Target, a nuclear transport factor 2 family protein from Alphaproteobacteria: MSNALEDIRETLGAYFDALYFCDADRLSRVFHSAAVYATPDENPFLHRTMTEYFPIVAARQSGSSRNEARRDHIEAIDIAADNIALARVRCTIGTRDFLDFLTLVHVDGKWRIIAKVFKIIEHKQ

Starting antibody Fv, with each chain numbered sequentially: VH: QVQLQQSGPGLVKPSQTLSLTCGISGDSISNTDALWNWLRQSPSRGLEWLGRTYYYFSWENDYAVSMKSRITINPDTSRNQFSLQLNSVTPEDTAVYYCARVHDWEFDVPLGYLDVWGRGTLVTVSS VL: QSVLTQPPSASGTPGQRVTISCSGSSSKVKILLVNWYQQVPGKPPKLLIYYNSQRASGVSDRFSGSKSGTSASLAISGLQSEDEADYYCEALDKSTDETVFGGGTKLTVL

Co-folded model of the target and the binder:
Amino acid sequence: MSNALEDIRETLGAYFDALYFCDADRLSRVFHSAAVYATPDENPFLHRTMTEYFPIVAARQSGSSRNEARRDHIEAIDIAADNIALARVRCTIGTRDFLDFLTLVHVDGKWRIIAKVFKIIEHKQ
Amino acid sequence: QVQLQQSGPGLVKPSQTLSLTCGISGDSISNTDALWNWLRQSPSRGLEWLGRTYYYFSWENDYAVSMKSRITINPDTSRNQFSLQLNSVTPEDTAVYYCARVHDWEFDVPLGYLDVWGRGTLVTVSS
Amino acid sequence: QSVLTQPPSASGTPGQRVTISCSGSSSKVKILLVNWYQQVPGKPPKLLIYYNSQRASGVSDRFSGSKSGTSASLAISGLQSEDEADYYCEALDKSTDETVFGGGTKLTVL
């Protein structure tokens, strides 16, 4: 029987892979369908449903297609009770570094992201 | 706010080079969240995307396949502008030419939506 | 022929709801994100809807966009005389990485 930390790390790994390859099908398997995507760093405030977010990811030119280096990692995972968690993760997409606060839930035997709230930390030259 | 100012001659003879310039105010041509596009429009062909220039670790260009052999788009960072040159024009190149910006941080390259447009320049190719 | 297909014309009376369709002309064209532009005669196109359903800043909520399968739609509710214009859909053709436009739809308001 897997433990929650290993299962959450697997979900987060799949999340990073989906973003690097711009693979919306993989992305849809790690997000809960009711999940929220949001950042306060845009004006007007940026908020997307999963049906809005997944096509955007699918439309990107992937970091893989441009031979970009993988720069993603997990900074922290905090598990509360047996069915909710928080993760703080970082990744680079193109010229931008992102910090994500991810809320996860355990539903139907799987850990899924229910909220992605993020910040653009730095633009690369 | 952000504005695009087009300039260039409105009459070009067949076989010559069409040359237009788009000046940018309220933004920088080096903005890594932006792509700088040329388009044209004619009654017979509608709206056509011609190409773009943008900065993604280096200056890059994408050109429509139909135009690739004749088109050059160049950024000019010192003047905050970008140019269109179309070689060997024929009367079929008569159109209103537009410059336009894509601006979207979620899409570095080559995607987005054209949020700011120049006013257009009618270029007539006639002897 | 254009990569994106729109009806060449549409019409309605004031107060009606009108829809304009946009679809890929080939099975190889994947339409993931569709943008919509309004063009009044003598002016450049103006962004209305981006990424299928997002309204551009300052655009009336009478304008809405949607996508279902291989087809996208622009809807105009509460039709007004000033809505009389040409409407263009636009998308990225993922097979060529080119920006492509539909042929345009001339909307007439009776």
């Amino acid at each position: 029987m897997s433990n929650a930390l290993e299962d959450i790390r697997e979900t987060l790994g799949a999340y990073f892979d989906a973003l690097y390859f711009c693979d919306a099908d993989r992305l849809s398997r790690v997000f809960h369908s009711a999940a929220v995507y949001a950042t306060p760093d845009e004006n007007p405030f940026l908020h997307r449903t999963m049906t809005e977010y997944f096509p955007i990811v699918a439309a990107r030119q992937s970091g893989s297609s441009r031979n970009e280096a993988r720069r993603d990692h997990i900074e922290a995972i905090d598990i509360a009770a047996d069915n909710i968690a928080l993760a703080r993760v970082r990744c680079t997409i193109g010229t931008r570094d992102f910090l994500d606060f991810l809320t996860l839930v355990h539903v139907d035997g799987k850990w899924r992201i229910i909220a992605k709230v993020f910040k653009i930390i730095e633009h690369k030259q | 706010q952000v504005q695009l100012q087009q300039s260039g001659p409105g009459l070009v003879k067949p076989s010559q080079t069409l040359s237009l310039t788009c000046g940018i105010s309220g933004d920088s041509i080096s903005n890594t969240d932006a792509l700088w596009n040329w388009l044209r429009q004619s009654p017979s062909r509608g709206l056509e995307w011609l190409g773009r220039t943008y900065y993604y670790f280096s200056w890059e260009n994408d050109y429509a396949v139909s135009m690739k052999s004749r088109i050059t788009i160049n950024p000019d960072t010192s003047r905050n502008q970008f140019s269109l040159q179309l070689n060997s024009v024929t009367p079929e190149d008569t159109a209103v030419y537009y410059c336009a910006r894509v601006h979207d941080w979620e899409f570095d390259v080559p995607l987005g939506y054209l949020d700011v447009w120049g006013r257009g320049t009618l270029v007539t190719v006639s002897s | 022929q254009s990569v994106l297909t729109q009806p060449p014309s549409a019409s309605g009376t004031p107060g009606q709801r009108v829809t304009i369709s946009c679809s890929g002309s080939s099975s190889k064209v994947k339409i993931l994100l569709v943008n919509w532009y309004q063009q009044v005669p003598g002016k450049p196109p103006k962004l209305l809807i981006y990424y299928n359903s997002q309204r551009a800043s300052g655009v009336s909520d009478r304008f809405s966009g949607s996508k279902s399968g291989t087809s996208a739609s622009l809807a105009i509710s509460g039709l007004q005389s000033e809505d009389e214009a040409d409407y263009y859909c636009e998308a990225l053709d993922k097979s060529t990485d080119e920006t492509v436009f539909g042929g345009g739809t001339k909307l007439t308001v009776l």

All structures and outcomes here are computed predictions, and real binding may differ.

## Mutant 1

What does heavy-chain D108→G do in CDR-H3?

Prediction: Binding is predicted to improve, and this mutant becomes the working design. The aspartate's salt bridge with target R96 gives way to a backbone-to-backbone hydrogen bond with target T95. Glycine's flexibility may let the loop settle closer, apparently outweighing the lost charge pair.

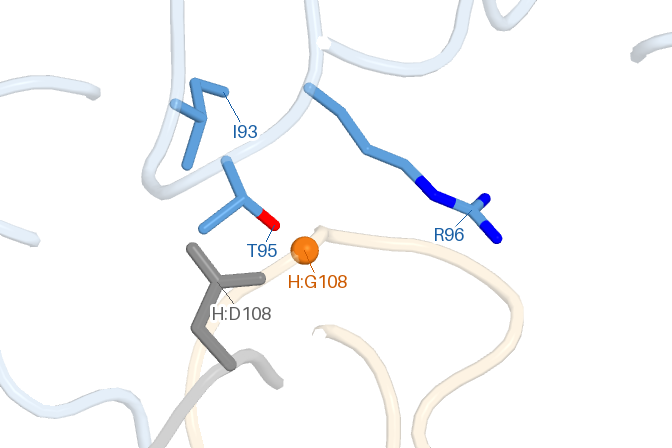
Heavy-chain D108→G near target T95 and R96, with the old binder laid onto the new pose (old side chain gray, new orange, target blue). Only one of the repeated predictions is pictured each time, with dashes for its possible hydrogen bonds; the text goes by what most predictions agree on, which may be fewer bonds.

## Mutant 2

How does heavy-chain F107→L fare, one position earlier?

Prediction: No clear change is expected, so F107 stays. Phenylalanine lies against target I56 and R60, while leucine keeps only I56, and the heavy-chain G108 hydrogen bond disappears. The contacts do not explain why these losses are tolerated.

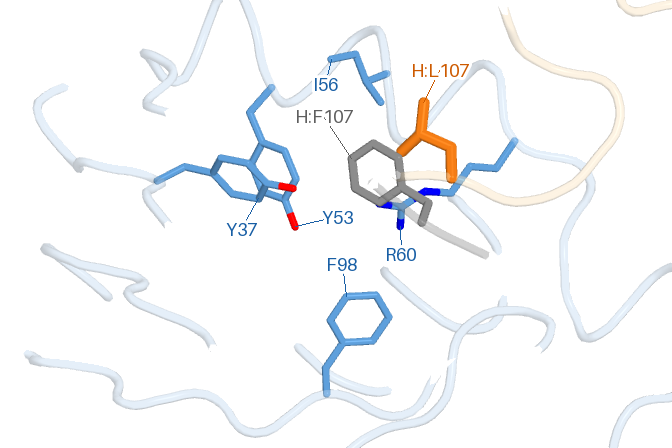
Heavy-chain F107→L near target I56 and R60.

## Mutant 3

What follows from light-chain Q54→K in CDR-L2?

Prediction: Predicted binding holds level, and the mutation is not kept. A hydrogen bond to E52, on a target helix, becomes a salt bridge. Surrounding water may weaken the charge pair enough to leave no advantage.

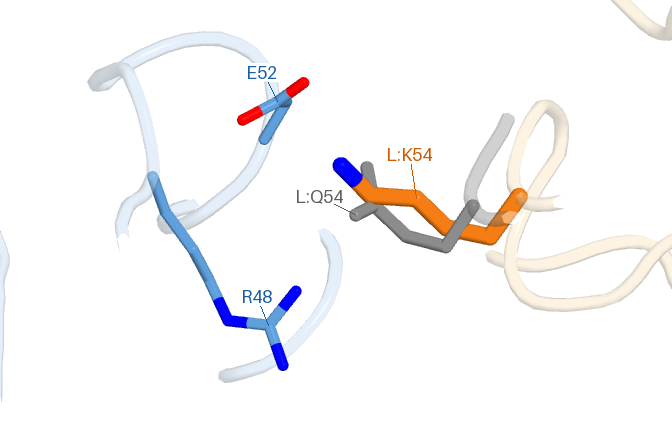
Light-chain Q54→K near target R48 and E52.

## Mutant 4

What happens when heavy-chain F107→V joins light-chain L32→H in CDR-L1?

Prediction: The pair brings a predicted gain and enters the working design. Valine keeps the contact with target R60 but gives up I56, while histidine covers target A58 and A59 as leucine does. No new contact explains the gain, and neither mutation can take the credit alone.

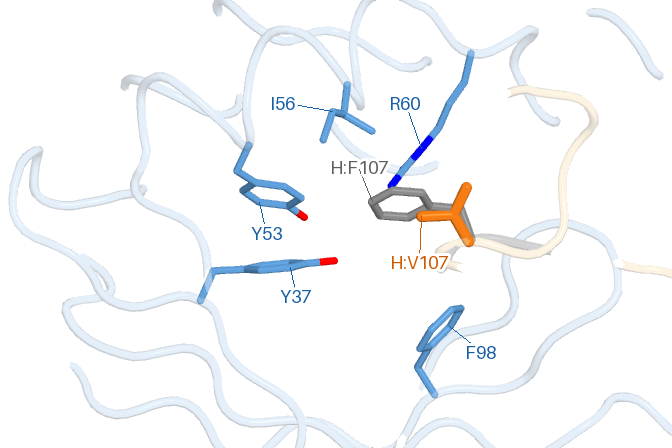
Heavy-chain F107→V near target I56 and R60.

## Mutant 5

What is the effect of heavy-chain V107→P?

Prediction: This is predicted to impair binding, so valine stays. Proline trades target R60 for F98, F118 and I120 on the target's strands, and heavy-chain G108 loses its hydrogen bonding to target T95. The rigid ring probably reshapes the loop at a cost that its new hydrophobic contacts cannot repay.

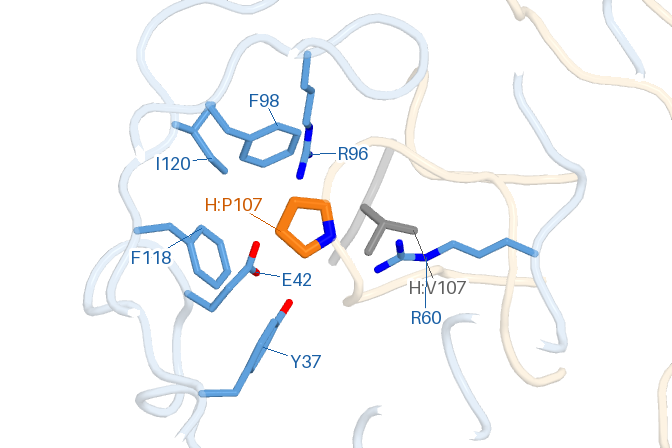
Heavy-chain V107→P near target R60, F98, F118 and I120.

## Mutant 6

How does light-chain D97→L in CDR-L3 compare?

Prediction: The computed outcome is about even, and D97 remains. Aspartate only grazes target Q61 here, whereas leucine rests against it. A greasy side chain probably has little to gain from this polar loop residue.

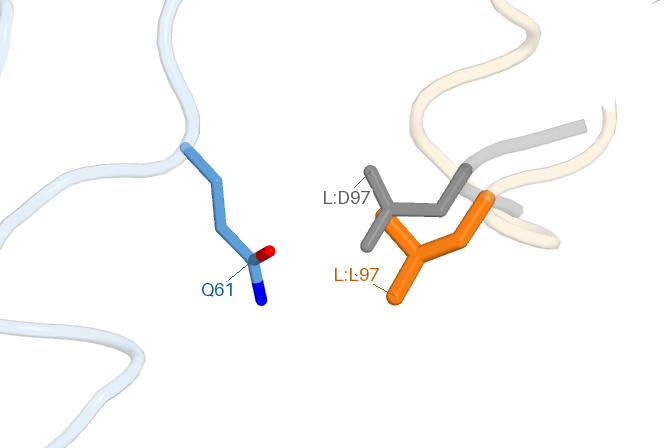
Light-chain D97→L beside target Q61.

## Mutant 7

What comes of heavy-chain P110→E in CDR-H3 with light-chain L92→W in CDR-L3?

Prediction: The result is a predicted loss, and both are dropped. Proline leans on target R66; glutamate forms a salt bridge with it and touches target Q61. Leucine brushes target A59, but tryptophan finds no lasting partner. Backbone hydrogen bonds from heavy-chain E106 and G108 to target R96 and T95 vanish, suggesting that one or both mutations disturb CDR-H3.

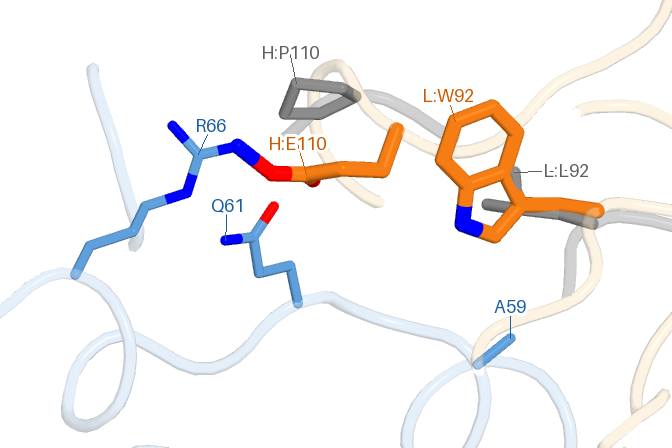
Heavy-chain P110→E and light-chain L92→W near target A59, Q61 and R66.

## Mutant 8

How does heavy-chain V109→A in CDR-H3 fare alongside the reversion light-chain H32→L?

Prediction: Together they are predicted to improve binding, and both join the working design. Valine's contacts with target R60 and I93 give way to a hydrogen bond from the alanine backbone to target R66. Leucine covers the same target alanines as histidine. Heavy-chain W105 gains a hydrogen bond to target E42 and contacts with R96 and F98. A smaller residue may help the loop seat itself, though the two mutations cannot be separated.

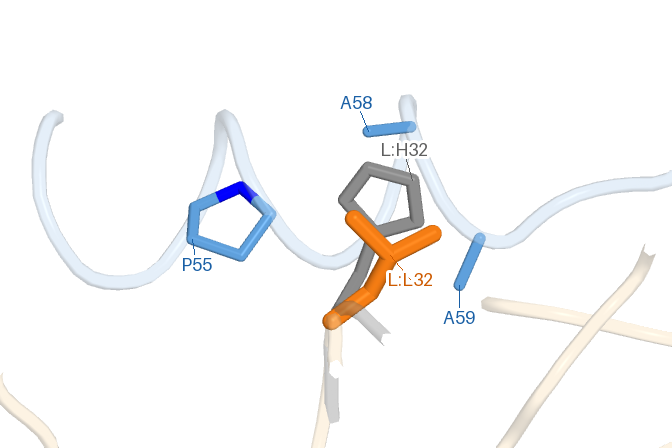
Light-chain H32→L near target P55, A58 and A59.

## Mutant 9

What do heavy-chain E106→D and A109→V do together in CDR-H3?

Prediction: A large predicted loss rules out the pair. Aspartate keeps the salt bridge to target R48 and adds one to R60, but loses glutamate's contacts with target L46 and I56 and its backbone hydrogen bond to R60. Valine touches target R66 without alanine's hydrogen bond. Reach and fit may matter more than charge alone, although either mutation could be responsible.

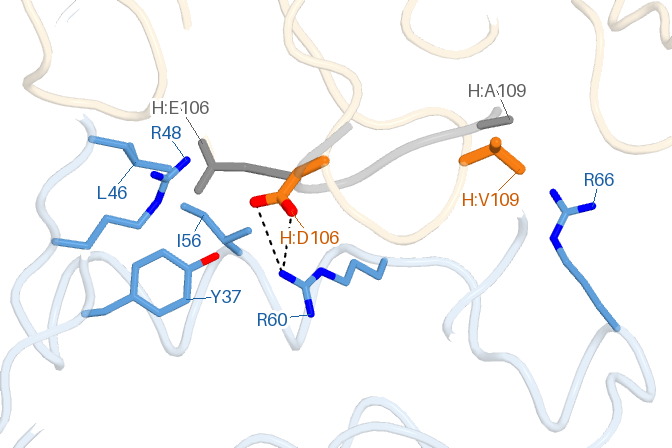
Heavy-chain E106→D and A109→V near target L46, R48, I56, R60 and R66.

## Mutant 10

What does heavy-chain Y56→R do in CDR-H2?

Prediction: It is predicted to impair binding severely, so tyrosine stays. The ring lies against target R66, G94 and T95, and the residue hydrogen-bonds to E68. Arginine keeps only the R66 contact, placing two positive charges together. Repulsion and lost packing probably both contribute.

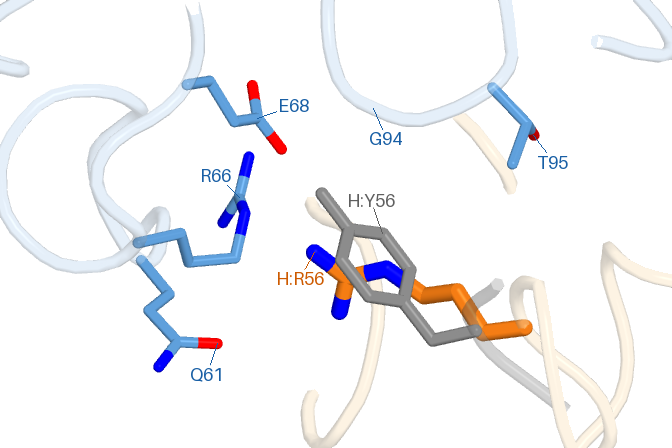
Heavy-chain Y56→R near target R66, E68, G94 and T95.

## Mutant 11

What follows from light-chain L32→F?

Prediction: Phenylalanine gives a predicted loss and is set aside. Both side chains meet target A58 and A59, but contacts elsewhere lapse, including heavy-chain E106 with target L46 and heavy-chain P110 with target Q61. The bulkier ring may nudge the antibody out of position.

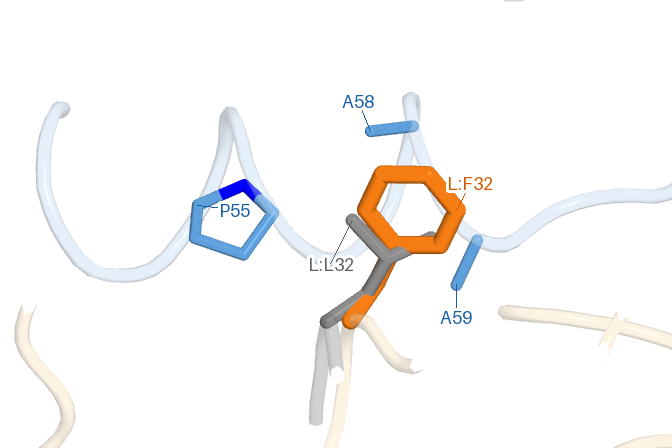
Light-chain L32→F near target P55, A58 and A59.

## Mutant 12

How does heavy-chain V107→I compare?

Prediction: Binding is predicted to be impaired, and valine is retained. In the current working design, valine touches target I56 and A59. Isoleucine keeps I56 and swaps A59 for R60, adding a backbone hydrogen bond there, while heavy-chain E106 shifts from target L46 to Y37. The contacts offer no clear reason for the loss.

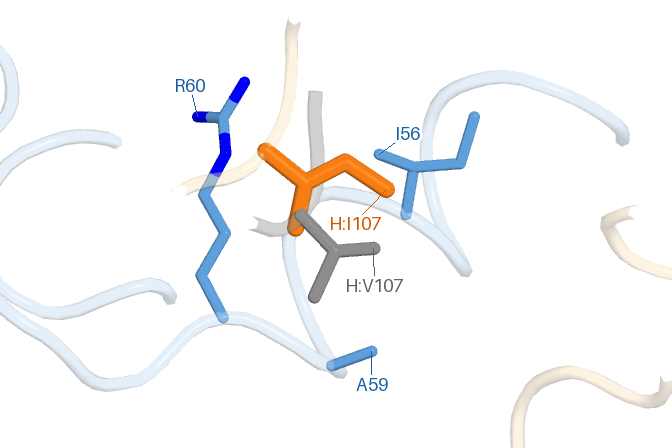
Heavy-chain V107→I near target I56, A59 and R60.

## Mutant 13

What is the effect of heavy-chain T32→I in CDR-H1?

Prediction: Predicted binding is essentially unchanged, so threonine remains. It only skims target T95, whereas isoleucine reaches both T95 and Q125. These polar loop residues probably offer little hydrophobic surface to bury.

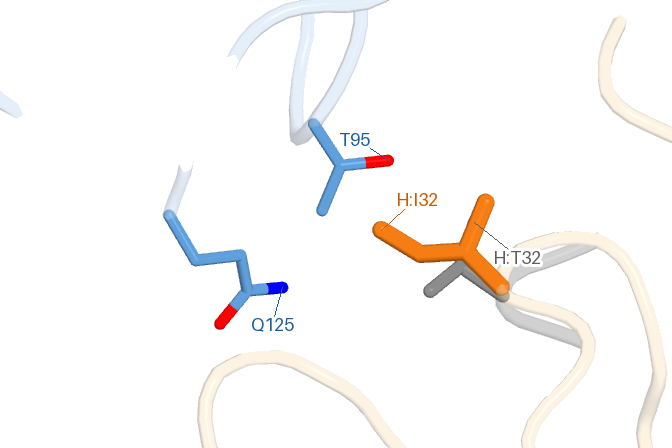
Heavy-chain T32→I near target T95 and Q125.

## Mutant 14

What happens with heavy-chain D33→Y in CDR-H1 plus heavy-chain E106→V?

Prediction: The predicted loss is large, and neither is kept. Tyrosine replaces the salt bridge to target R96 with packing against R96 and I120. Valine touches target F98, giving up glutamate's contacts, including the R48 salt bridge. Heavy-chain W105 also loses its hydrogen bond to target E42. Removing two acidic partners of the target's arginines is a plausible cause, but their shares are unknown.

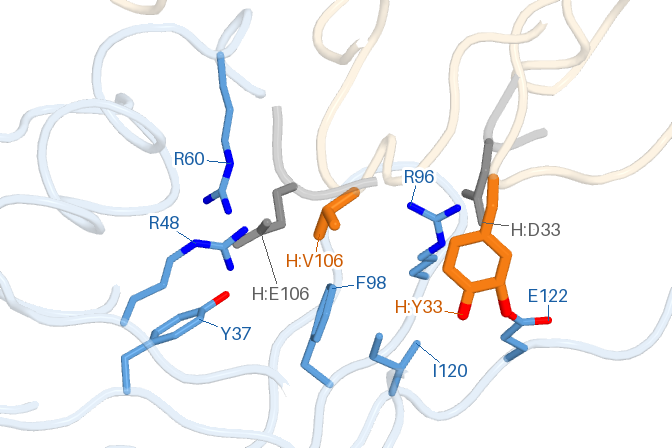
Heavy-chain D33→Y and E106→V near target R48, R96, F98 and I120.

## The design as a whole

The best design is mutant 8, carrying heavy-chain F107→V, D108→G and V109→A, with the light chain back at its starting sequence. It shows a large predicted gain over the start, and its interface is modelled with confidence.

Final sequence: VH: QVQLQQSGPGLVKPSQTLSLTCGISGDSISNTDALWNWLRQSPSRGLEWLGRTYYYFSWENDYAVSMKSRITINPDTSRNQFSLQLNSVTPEDTAVYYCARVHDWEVGAPLGYLDVWGRGTLVTVSS VL: QSVLTQPPSASGTPGQRVTISCSGSSSKVKILLVNWYQQVPGKPPKLLIYYNSQRASGVSDRFSGSKSGTSASLAISGLQSEDEADYYCEALDKSTDETVFGGGTKLTVL

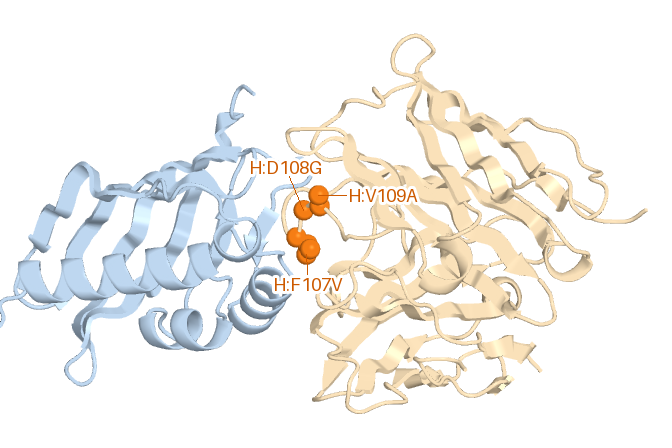
The final complex, with the target pale blue, the binder pale orange and side chains that differ from the start as orange spheres.

## What this target wants

The predictions favor a CDR-H3 that pairs a large aromatic and a long acid with a run of small residues. Heavy-chain W105, never mutated here, covers target F98, F118 and I120 and hydrogen-bonds to E42. Heavy-chain E106 pairs with target R48, and V107, G108, A109 and P110 complete the favored loop. Nearby, heavy-chain D33 supplies an acid for target R96, and Y56 an uncharged ring beside target R66. Light-chain L32, L33 and Y51 offer hydrophobic surfaces to the target helix spanning P55 to A59.

The predictions disfavor positive charge at heavy-chain 56, proline or isoleucine at heavy-chain 107, and phenylalanine at light-chain 32. Replacing heavy-chain E106 also looks risky, though it is only tested in pairs. Extra salt bridges or hydrophobic contacts with polar residues bring no reliable predicted gain; preserving the fit of CDR-H3 appears to matter more.